# Mutating a minibinder against a KEOPS complex component

The target was a component of KEOPS, a complex involved in tRNA modification, and the sequence used may represent just one domain of that protein.

Target sequence: MILTEGHLIDTDTSSFLENLTRIATEQECVIQSFDARYIAGKSHLTLATEYSKRAFKRGDSIAKDPAIELLLYASGRRQINRAMEMCITPKTTDVVIAIYGEKETISSDLLQELILPFDVINPTKNLELLCTFFDITKQELEVSSADIESLVLERVALLNLSK

Starting binder, a 79-residue minibinder: DDRRRRRRRRDREEEDEEAKELIKLFRKAADGKDWKSGFLIFQIIYMQFKDDEDFEELLEEFFDLFEEFFEDDAADDDD

Co-folded model of the target and the binder:
Amino acid sequence: MILTEGHLIDTDTSSFLENLTRIATEQECVIQSFDARYIAGKSHLTLATEYSKRAFKRGDSIAKDPAIELLLYASGRRQINRAMEMCITPKTTDVVIAIYGEKETISSDLLQELILPFDVINPTKNLELLCTFFDITKQELEVSSADIESLVLERVALLNLSK
Amino acid sequence: DDRRRRRRRRDREEEDEEAKELIKLFRKAADGKDWKSGFLIFQIIYMQFKDDEDFEELLEEFFDLFEEFFEDDAADDDD
């Protein structure tokens, strides 16, 4: 898995998604993009990727497409309408992209003209959004001493257990 | 409420035709099991219409279509 984060170079969101879909087809890989505000850390997407790959390998995936499966696990939700809130919109400036596949040509260079690399994952800045989206209470944060990333990972793991 | 409907002053007929064409392309992709193209079309529809109150019902129907065609029926025991 390759994880790339940064600023969108092209403000035309539809063109950006069309380019990702073209690359995924040409490279026979899985690509999923996310609005960076919803990403709690690199481990968040690493775990979601592992669970989605296992679900497809076992034949018990929720979705028919691996990119959708990755999105569902990253959101901790079975329903696409909730998971889609994590996707980019025309207002999105900062993105995180996950790529996985078998070909040796799969690299971050595929995204070179689409994303300006920059550290945009900042769960502390987006704490309220993350808590609202992942149904995490302030009590969980304060009582458990757990950071927001750990609680998001629990939500991702809970979807995997409920398969 | 009438003011939000007047936002279609730009060309409601053009937006309606766009939505109909996107739905048609989505169904064609689903019928051909072209999941990547289908998901691309779905994302475009979501981005264009998610904040448009005039199309809220259309989006709900679109999510239902998506679940029908792109979710694995084997995970559901409703047969």

The site was built mostly from helices and loops. One side held the target's Ser14, Leu17, Glu18 and Thr21, and the other its hydrophobic Ile68, Ile80 and Met84, bordered by a loop running from Ser61 to Asp65. The starting binder lay across this surface with its second and third helices. Every structure and binding outcome here is an in silico prediction, not a measurement. Each trial mutated the best binder so far, called the parent, and was compared with it.

1. In simulations of the complex, the variant with phenylalanine in place of Glu71 was predicted to bind far more favorably than the parent. This position lay in the loop after the binder's third helix, where glutamate had only grazed the target. Phenylalanine packed against the target's Ile62, Ala63, Leu72 and Ile80, while the binder's Glu67 and Phe70 gained contacts with target Ile80 and Ile68, respectively. A charged group is costly to bury among such residues, so the ring likely filled a hydrophobic patch that glutamate could not use. The variant became the parent.

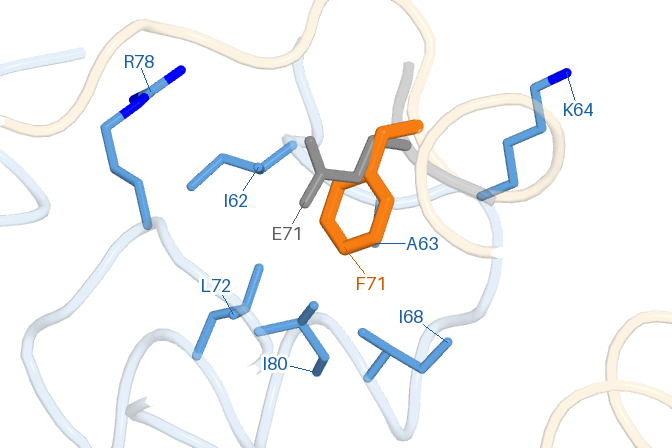
Phenylalanine in place of Glu71 near target Ile62, Ala63, Leu72 and Ile80, with the old side chain gray, the new one orange and target residues blue. Each close-up shows one of several predicted models, with close polar atoms joined by dashes; the text counts only contacts that most of the models share.

2. Alanine in place of Met47, tyrosine in place of Phe69 and valine in place of Phe70 together probably impaired binding severely. In the second helix, methionine had packed against the target's Thr13, Leu17 and Ile88 to Pro90, a surface alanine hardly reached. In the third, position 69 lost its backbone hydrogen bond to target Lys64, although Val70 kept its own and packed on target Ala63 and Ile68. The binder's Phe71 also lost target Leu72. No single mutation could be blamed, and the parent stayed.

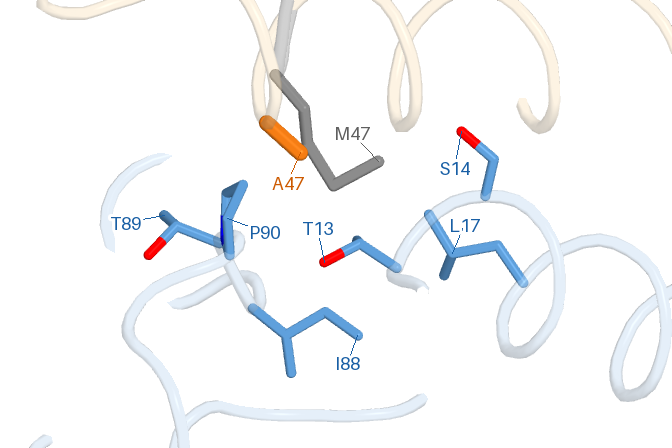
Alanine in place of Met47, with target Thr13, Leu17, Ile88, Thr89 and Pro90.

3. With serine in place of Asp1, alanine in place of Met47 and glutamate in place of Asp51, the target was predicted to be bound better than by the parent. Position 1 made no lasting contact either way, Ala47 again gave up methionine's packing, and the longer Glu51, in a loop, just reached target Lys91. Nearby, the binder's Phe39 traded target Met84 for Gln32, Gln43 hydrogen-bonded to that same glutamine, and Ile44 met target Ser14. Credit could not be divided, but Ala47 was tolerated here, which cast suspicion on positions 69 and 70 in trial 2. All three mutations were carried forward.

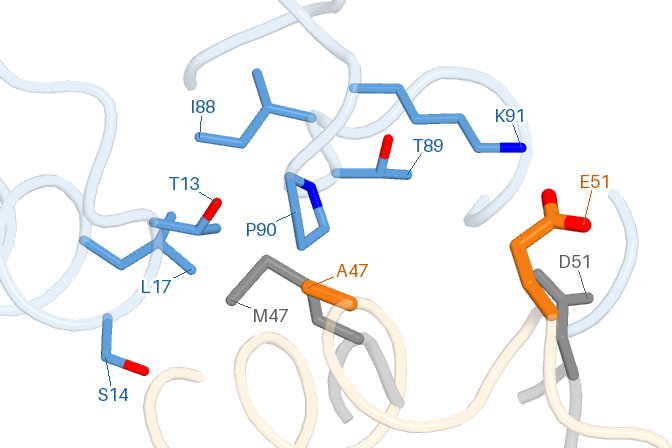
Alanine in place of Met47 and glutamate in place of Asp51, with target Thr13, Leu17 and Ile88 to Lys91.

4. The variant with valine in place of Ile44 was predicted to bind less favorably than the parent. Both side chains packed on target Ser14 from the second helix, so the local contacts did not explain the difference. Farther away, the binder's Glu67 lost a hydrogen bond to the backbone of target Ile80, perhaps because the shorter side chain let the binder shift. Ile44 was retained.

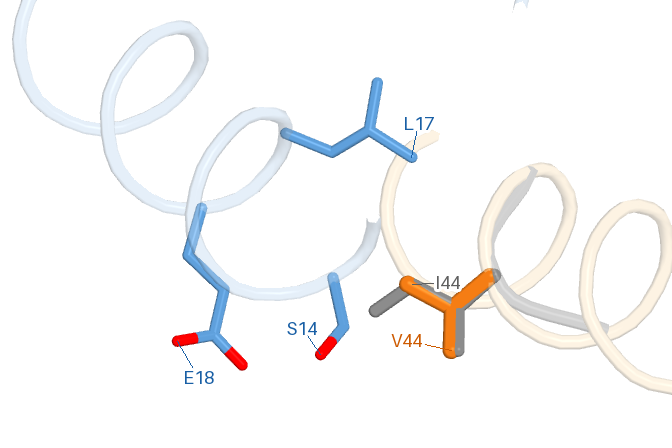
Valine in place of Ile44, with target Ser14, Leu17 and Glu18.

5. Tyrosine in place of Leu40 probably made little or no difference to binding. Leucine, in the second helix, had packed on the target's Leu17, Glu18 and Thr21, whereas tyrosine kept only Thr21. The binder's Tyr46 and Phe63 made new contacts with target Met84, which may have offset the loss. The parent kept its leucine.

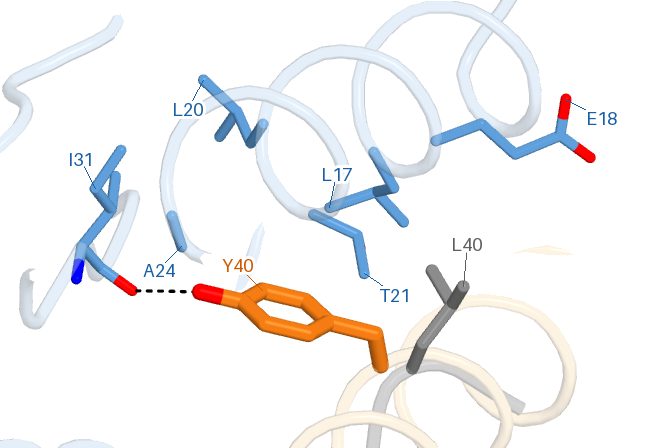
Tyrosine in place of Leu40, with target Leu17, Glu18 and Thr21.

6. With alanine in place of Lys36, the target was expected to be bound worse than by the parent. This second-helix lysine had packed on target Thr21, which alanine only brushed. Lysine's long carbon chain can cover a neighbor while its charge stays in water, and that cover may have mattered. Despite some gains elsewhere, the binder's Glu67 and Asp72 also lost hydrogen bonds to the target's backbone. The mutation was dropped.

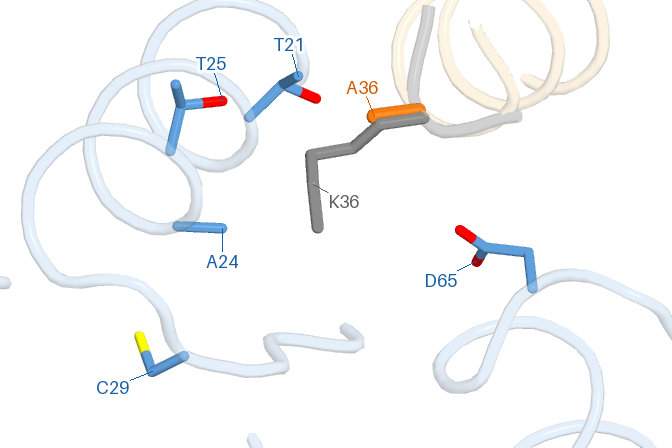
Alanine in place of Lys36, with target Thr21, Ala24 and Asp65.

7. In the modelled complex, the variant with leucine in place of Phe39 bound far less favorably than the parent. From the second helix, the ring had spanned the target's Gln32, Ala67 and Ile68, but leucine touched only Ile68. Since both residues are hydrophobic, the large loss suggested that this spot needed the ring's reach and flat shape. Phe39 stayed.

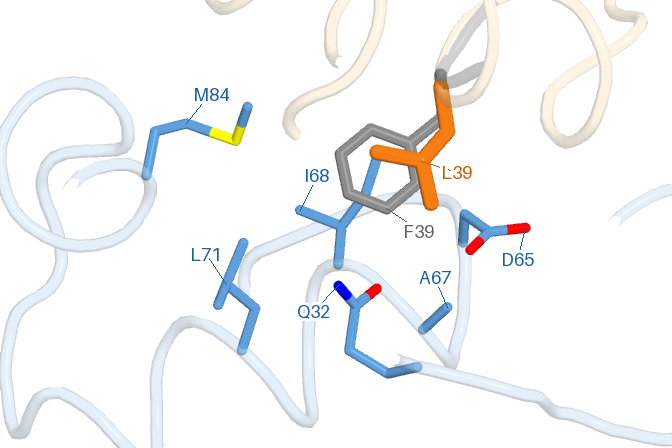
Leucine in place of Phe39, with target Gln32, Ala67 and Ile68.

8. Alanine in place of Ile45, alanine in place of Phe70 and glycine in place of Asp72 probably impaired binding. Position 45 had no stable target contact before or after. Ala70 preserved the backbone hydrogen bond with target Lys64 but no longer packed on target Ile68. In the binder's loop, Gly72 lost both a salt bridge with that lysine and a backbone hydrogen bond with target Ile62. Either loss, or glycine's flexibility, could have contributed, and none of the mutations was kept.

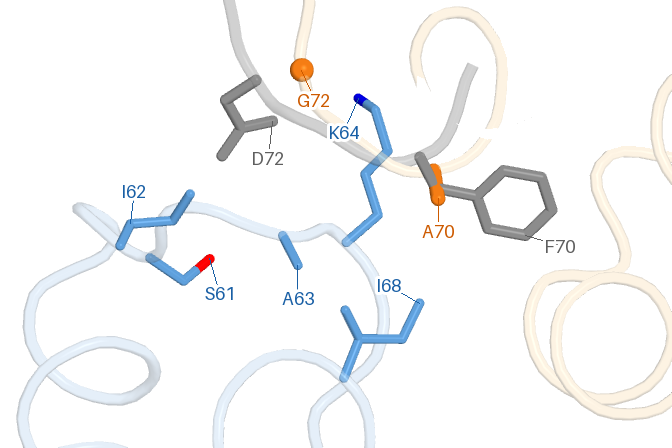
Alanine in place of Phe70 and glycine in place of Asp72, with target Ile62, Lys64 and Ile68.

9. With leucine in place of Phe39, aspartate in place of Phe42 and tyrosine in place of Phe63, the target was predicted to be bound far worse than by the parent. The variant could not be placed reliably, so its contacts were unknown. The binder's Phe42 had covered target Ile80 and Met84, an unpromising place for a charge, and Phe63 had packed on target Ile80 and Asn81. Leu39 had already been very costly alone, so the result said little about the other two. The parent was unchanged.

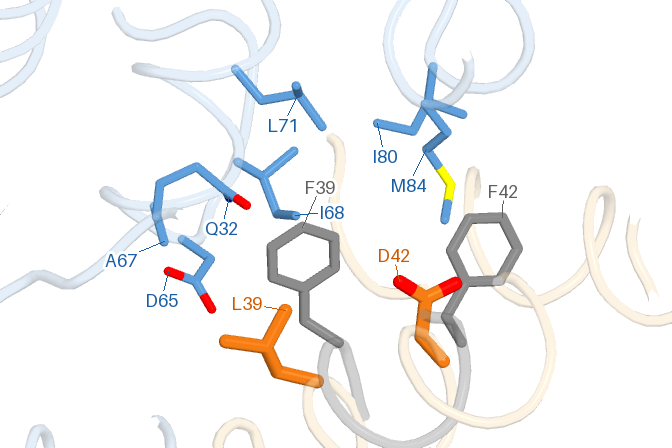
Leucine in place of Phe39 and aspartate in place of Phe42, with target Gln32, Ile68, Ile80 and Met84.

10. The variant with glutamate in place of Phe66 and tyrosines in place of Phe70 and Phe71 was computed to bind far less favorably than the parent. Glu66, in the third helix, still touched target Ile80 but lost Ile68, while Tyr70 kept phenylalanine's contacts. Tyr71 hydrogen-bonded to the backbone of target Ile80 but lost the target's Ala63 and Leu72. Bringing polar groups onto this hydrophobic surface plausibly cost more than the new bond repaid, though no mutation was isolated. The variant was discarded.

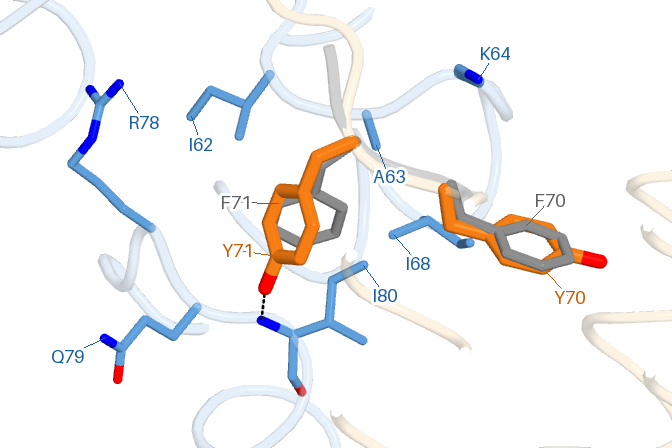
Tyrosines in place of Phe70 and Phe71, with target Ile62, Ala63, Ile68 and Ile80.

11. Aspartate in place of Leu40, tryptophan in place of Phe42 and phenylalanine in place of Tyr46 probably weakened binding greatly. All three lay in the second helix. Asp40 hydrogen-bonded to target Thr21 but put a charge beside the target's Leu17 and near its acidic Glu18. Trp42 held target Met84 but lost Ile80, and Phe46 added target Asn81 to its contact with Met84. The binder's Phe39 also shifted off target Gln32 and Ala67. The charge and the displaced ring were both plausible causes, and the parent stood.

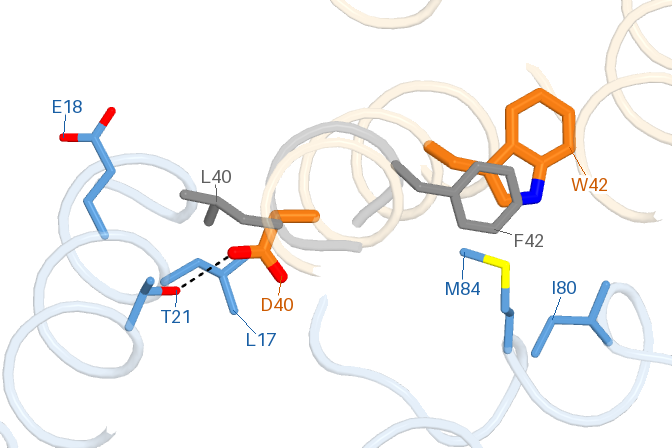
Aspartate in place of Leu40 and tryptophan in place of Phe42, with target Leu17, Glu18, Thr21, Ile80 and Met84.

12. With phenylalanine in place of Leu40, arginine in place of Ile44 and methionine in place of Phe70, the target was expected to be bound far worse than by the parent. Phe40 traded target Glu18 for Leu20, Arg44 formed a hydrogen bond to target Ser14 and a salt bridge with Glu18, and Met70 kept the old contacts. These local gains did not explain the result. Bulkier side chains may have tilted the binder, since its Glu67 and Asp72 lost hydrogen bonds across the site. Nothing was carried forward.

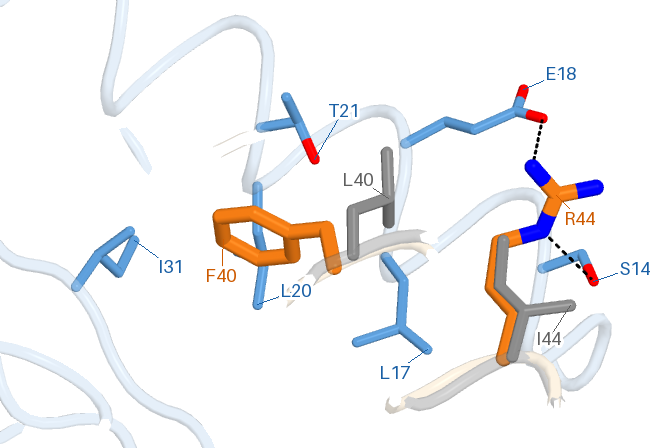
Phenylalanine in place of Leu40 and arginine in place of Ile44, with target Ser14, Leu17, Glu18 and Leu20.

13. In the modelled complex, the variant with leucine in place of Phe63 bound about as favorably as the parent. This third-helix position kept target Asn81 and lost Ile80, while other contacts were reshuffled in both directions. Unlike position 39, it apparently did not need a ring. Without a predicted gain, Phe63 remained.

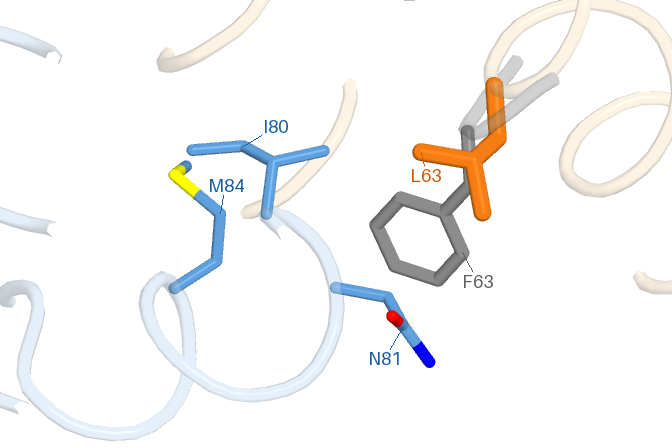
Leucine in place of Phe63, with target Ile80, Asn81 and Met84.

14. Leucine in place of Phe39, phenylalanine in place of Leu40 and lysine in place of Tyr46 probably impaired binding severely. No dependable arrangement of the complex emerged. The mutations removed the ring over target Ala67 and Ile68, added bulk beside target Leu17 and put a charge where tyrosine had covered target Met84. As in trial 9, Leu39 alone might have accounted for the loss. The parent stayed.

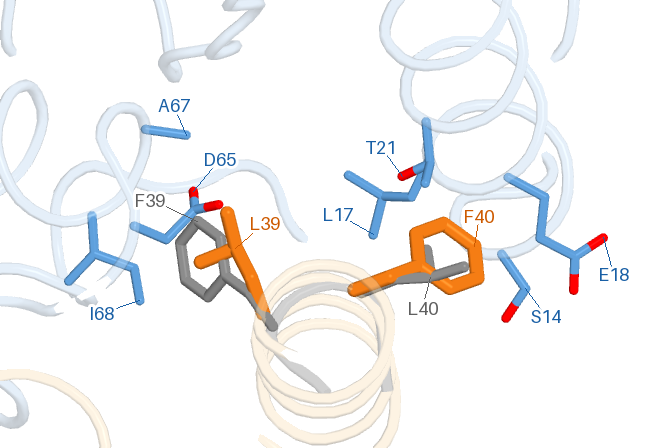
Leucine in place of Phe39 and phenylalanine in place of Leu40, laid onto the parent's pose, with target Leu17, Thr21, Ala67 and Ile68.

15. With phenylalanine in place of Gln43, the target was predicted to be bound far worse than by the parent. Glutamine, in the second helix, had fitted between the target's Leu17 and Met84 while hydrogen-bonding to its Gln32. The variant's position on the target was uncertain, but a rigid ring could not supply that bond and may have been too wide. Hydrophobic neighbors did not guarantee room for an aromatic residue, and Gln43 was retained.

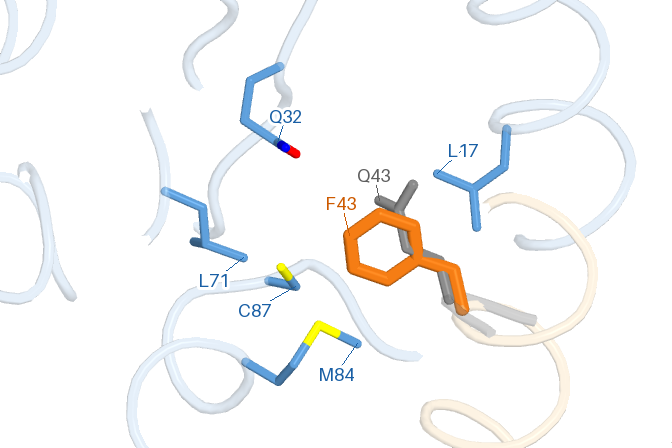
Phenylalanine in place of Gln43, with target Leu17, Gln32 and Met84.

16. In simulations, the variant with asparagine in place of Asp72 was predicted to bind more favorably than the parent. It gave up the salt bridge with target Lys64 but kept the backbone hydrogen bond with target Ile62. It added hydrogen bonds to the side chain of target Ser61 and to the backbone of target Ser61 and Ala63, and the binder's Tyr46 gained one to the backbone of target Met84. An amide can donate hydrogen bonds as well as accept them, which likely suited this loop better than a carboxylate. The variant became the parent.

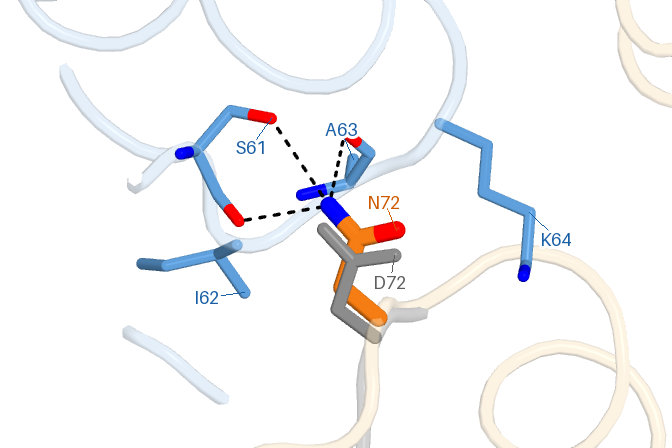
Asparagine in place of Asp72, with target Ser61, Ile62, Ala63 and Lys64.

17. Tryptophan in place of Phe66 probably impaired binding greatly. Both rings packed on the target's Ile68 and Ile80, but the binder's Phe70, one helical turn along, lost its contact with Ile68. The larger ring may have crowded its neighbor, although that one loss hardly explained so large an effect. Phe66 was kept.

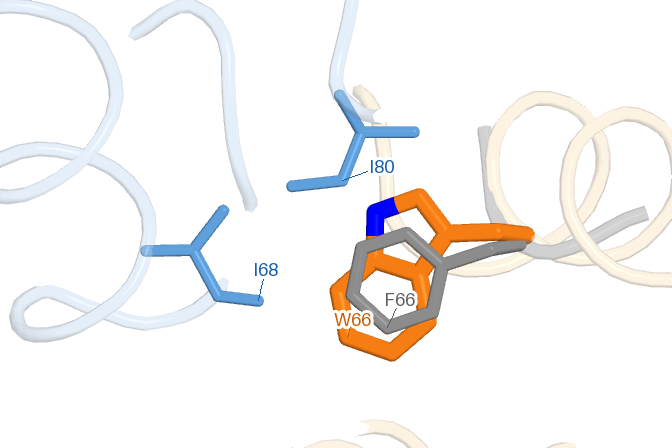
Tryptophan in place of Phe66, with target Ile68 and Ile80.

18. With arginine in place of Phe71, the target was expected to be bound worse than by the parent. Arginine lost the packing on the target's Ile62, Ala63, Leu72 and Ile80. It hydrogen-bonded to the backbone of target Arg78, but that brought two positive charges close together. Taken with trial 1, this suggested that the patch preferred a hydrophobic ring to either charge. The mutation was dropped.

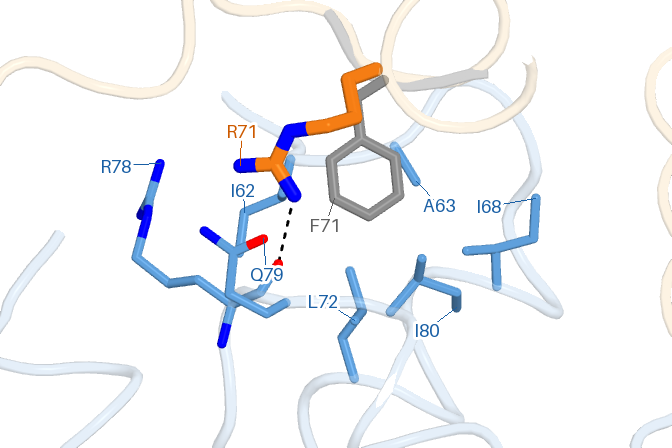
Arginine in place of Phe71, with target Ile62, Leu72, Arg78 and Ile80.

The best design overall came from trial 16 and carried Ser1, Ala47, Glu51, Phe71 and Asn72. It was predicted to bind far better than the starting binder, with a confidently modelled interface in which its Glu51 formed a salt bridge with target Lys91.

Final binder: SDRRRRRRRRDREEEDEEAKELIKLFRKAADGKDWKSGFLIFQIIYAQFKEDEDFEELLEEFFDLFEEFFFNDAADDDD

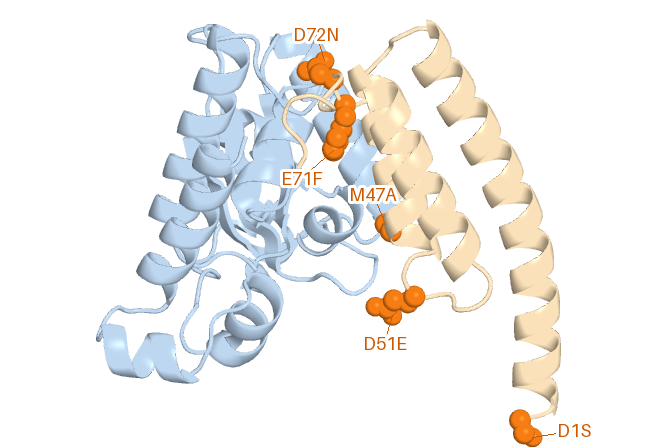
The final complex, with the target pale blue, the binder pale orange and side chains that differ from the start as orange spheres.

For this target, the predictions favored phenylalanine at three binder positions: 39, over the target's Gln32, Ala67, Ile68 and Leu71; 66, over its Ile68 and Ile80; and 71, against its Ile62, Ala63, Leu72 and Ile80. They favored amides where the target offered hydrogen-bond partners, with Gln43 facing target Gln32 and Asn72 following the target's loop from Ser61 to Ala63. The binder's Lys36 and Ile44 did better than shorter replacements. Its Phe42, Tyr46 and Phe70 also packed on the target but were never changed alone, so their requirements were less certain. Position 40 tolerated tyrosine, and position 63 leucine.

The predictions argued against shrinking the ring at 39, enlarging it at 66, introducing one at 43, or placing a charge at 71. Overall, they favored closely fitted hydrophobic side chains and hydrogen bonds to the target's loop over extra bulk or salt bridges for their own sake.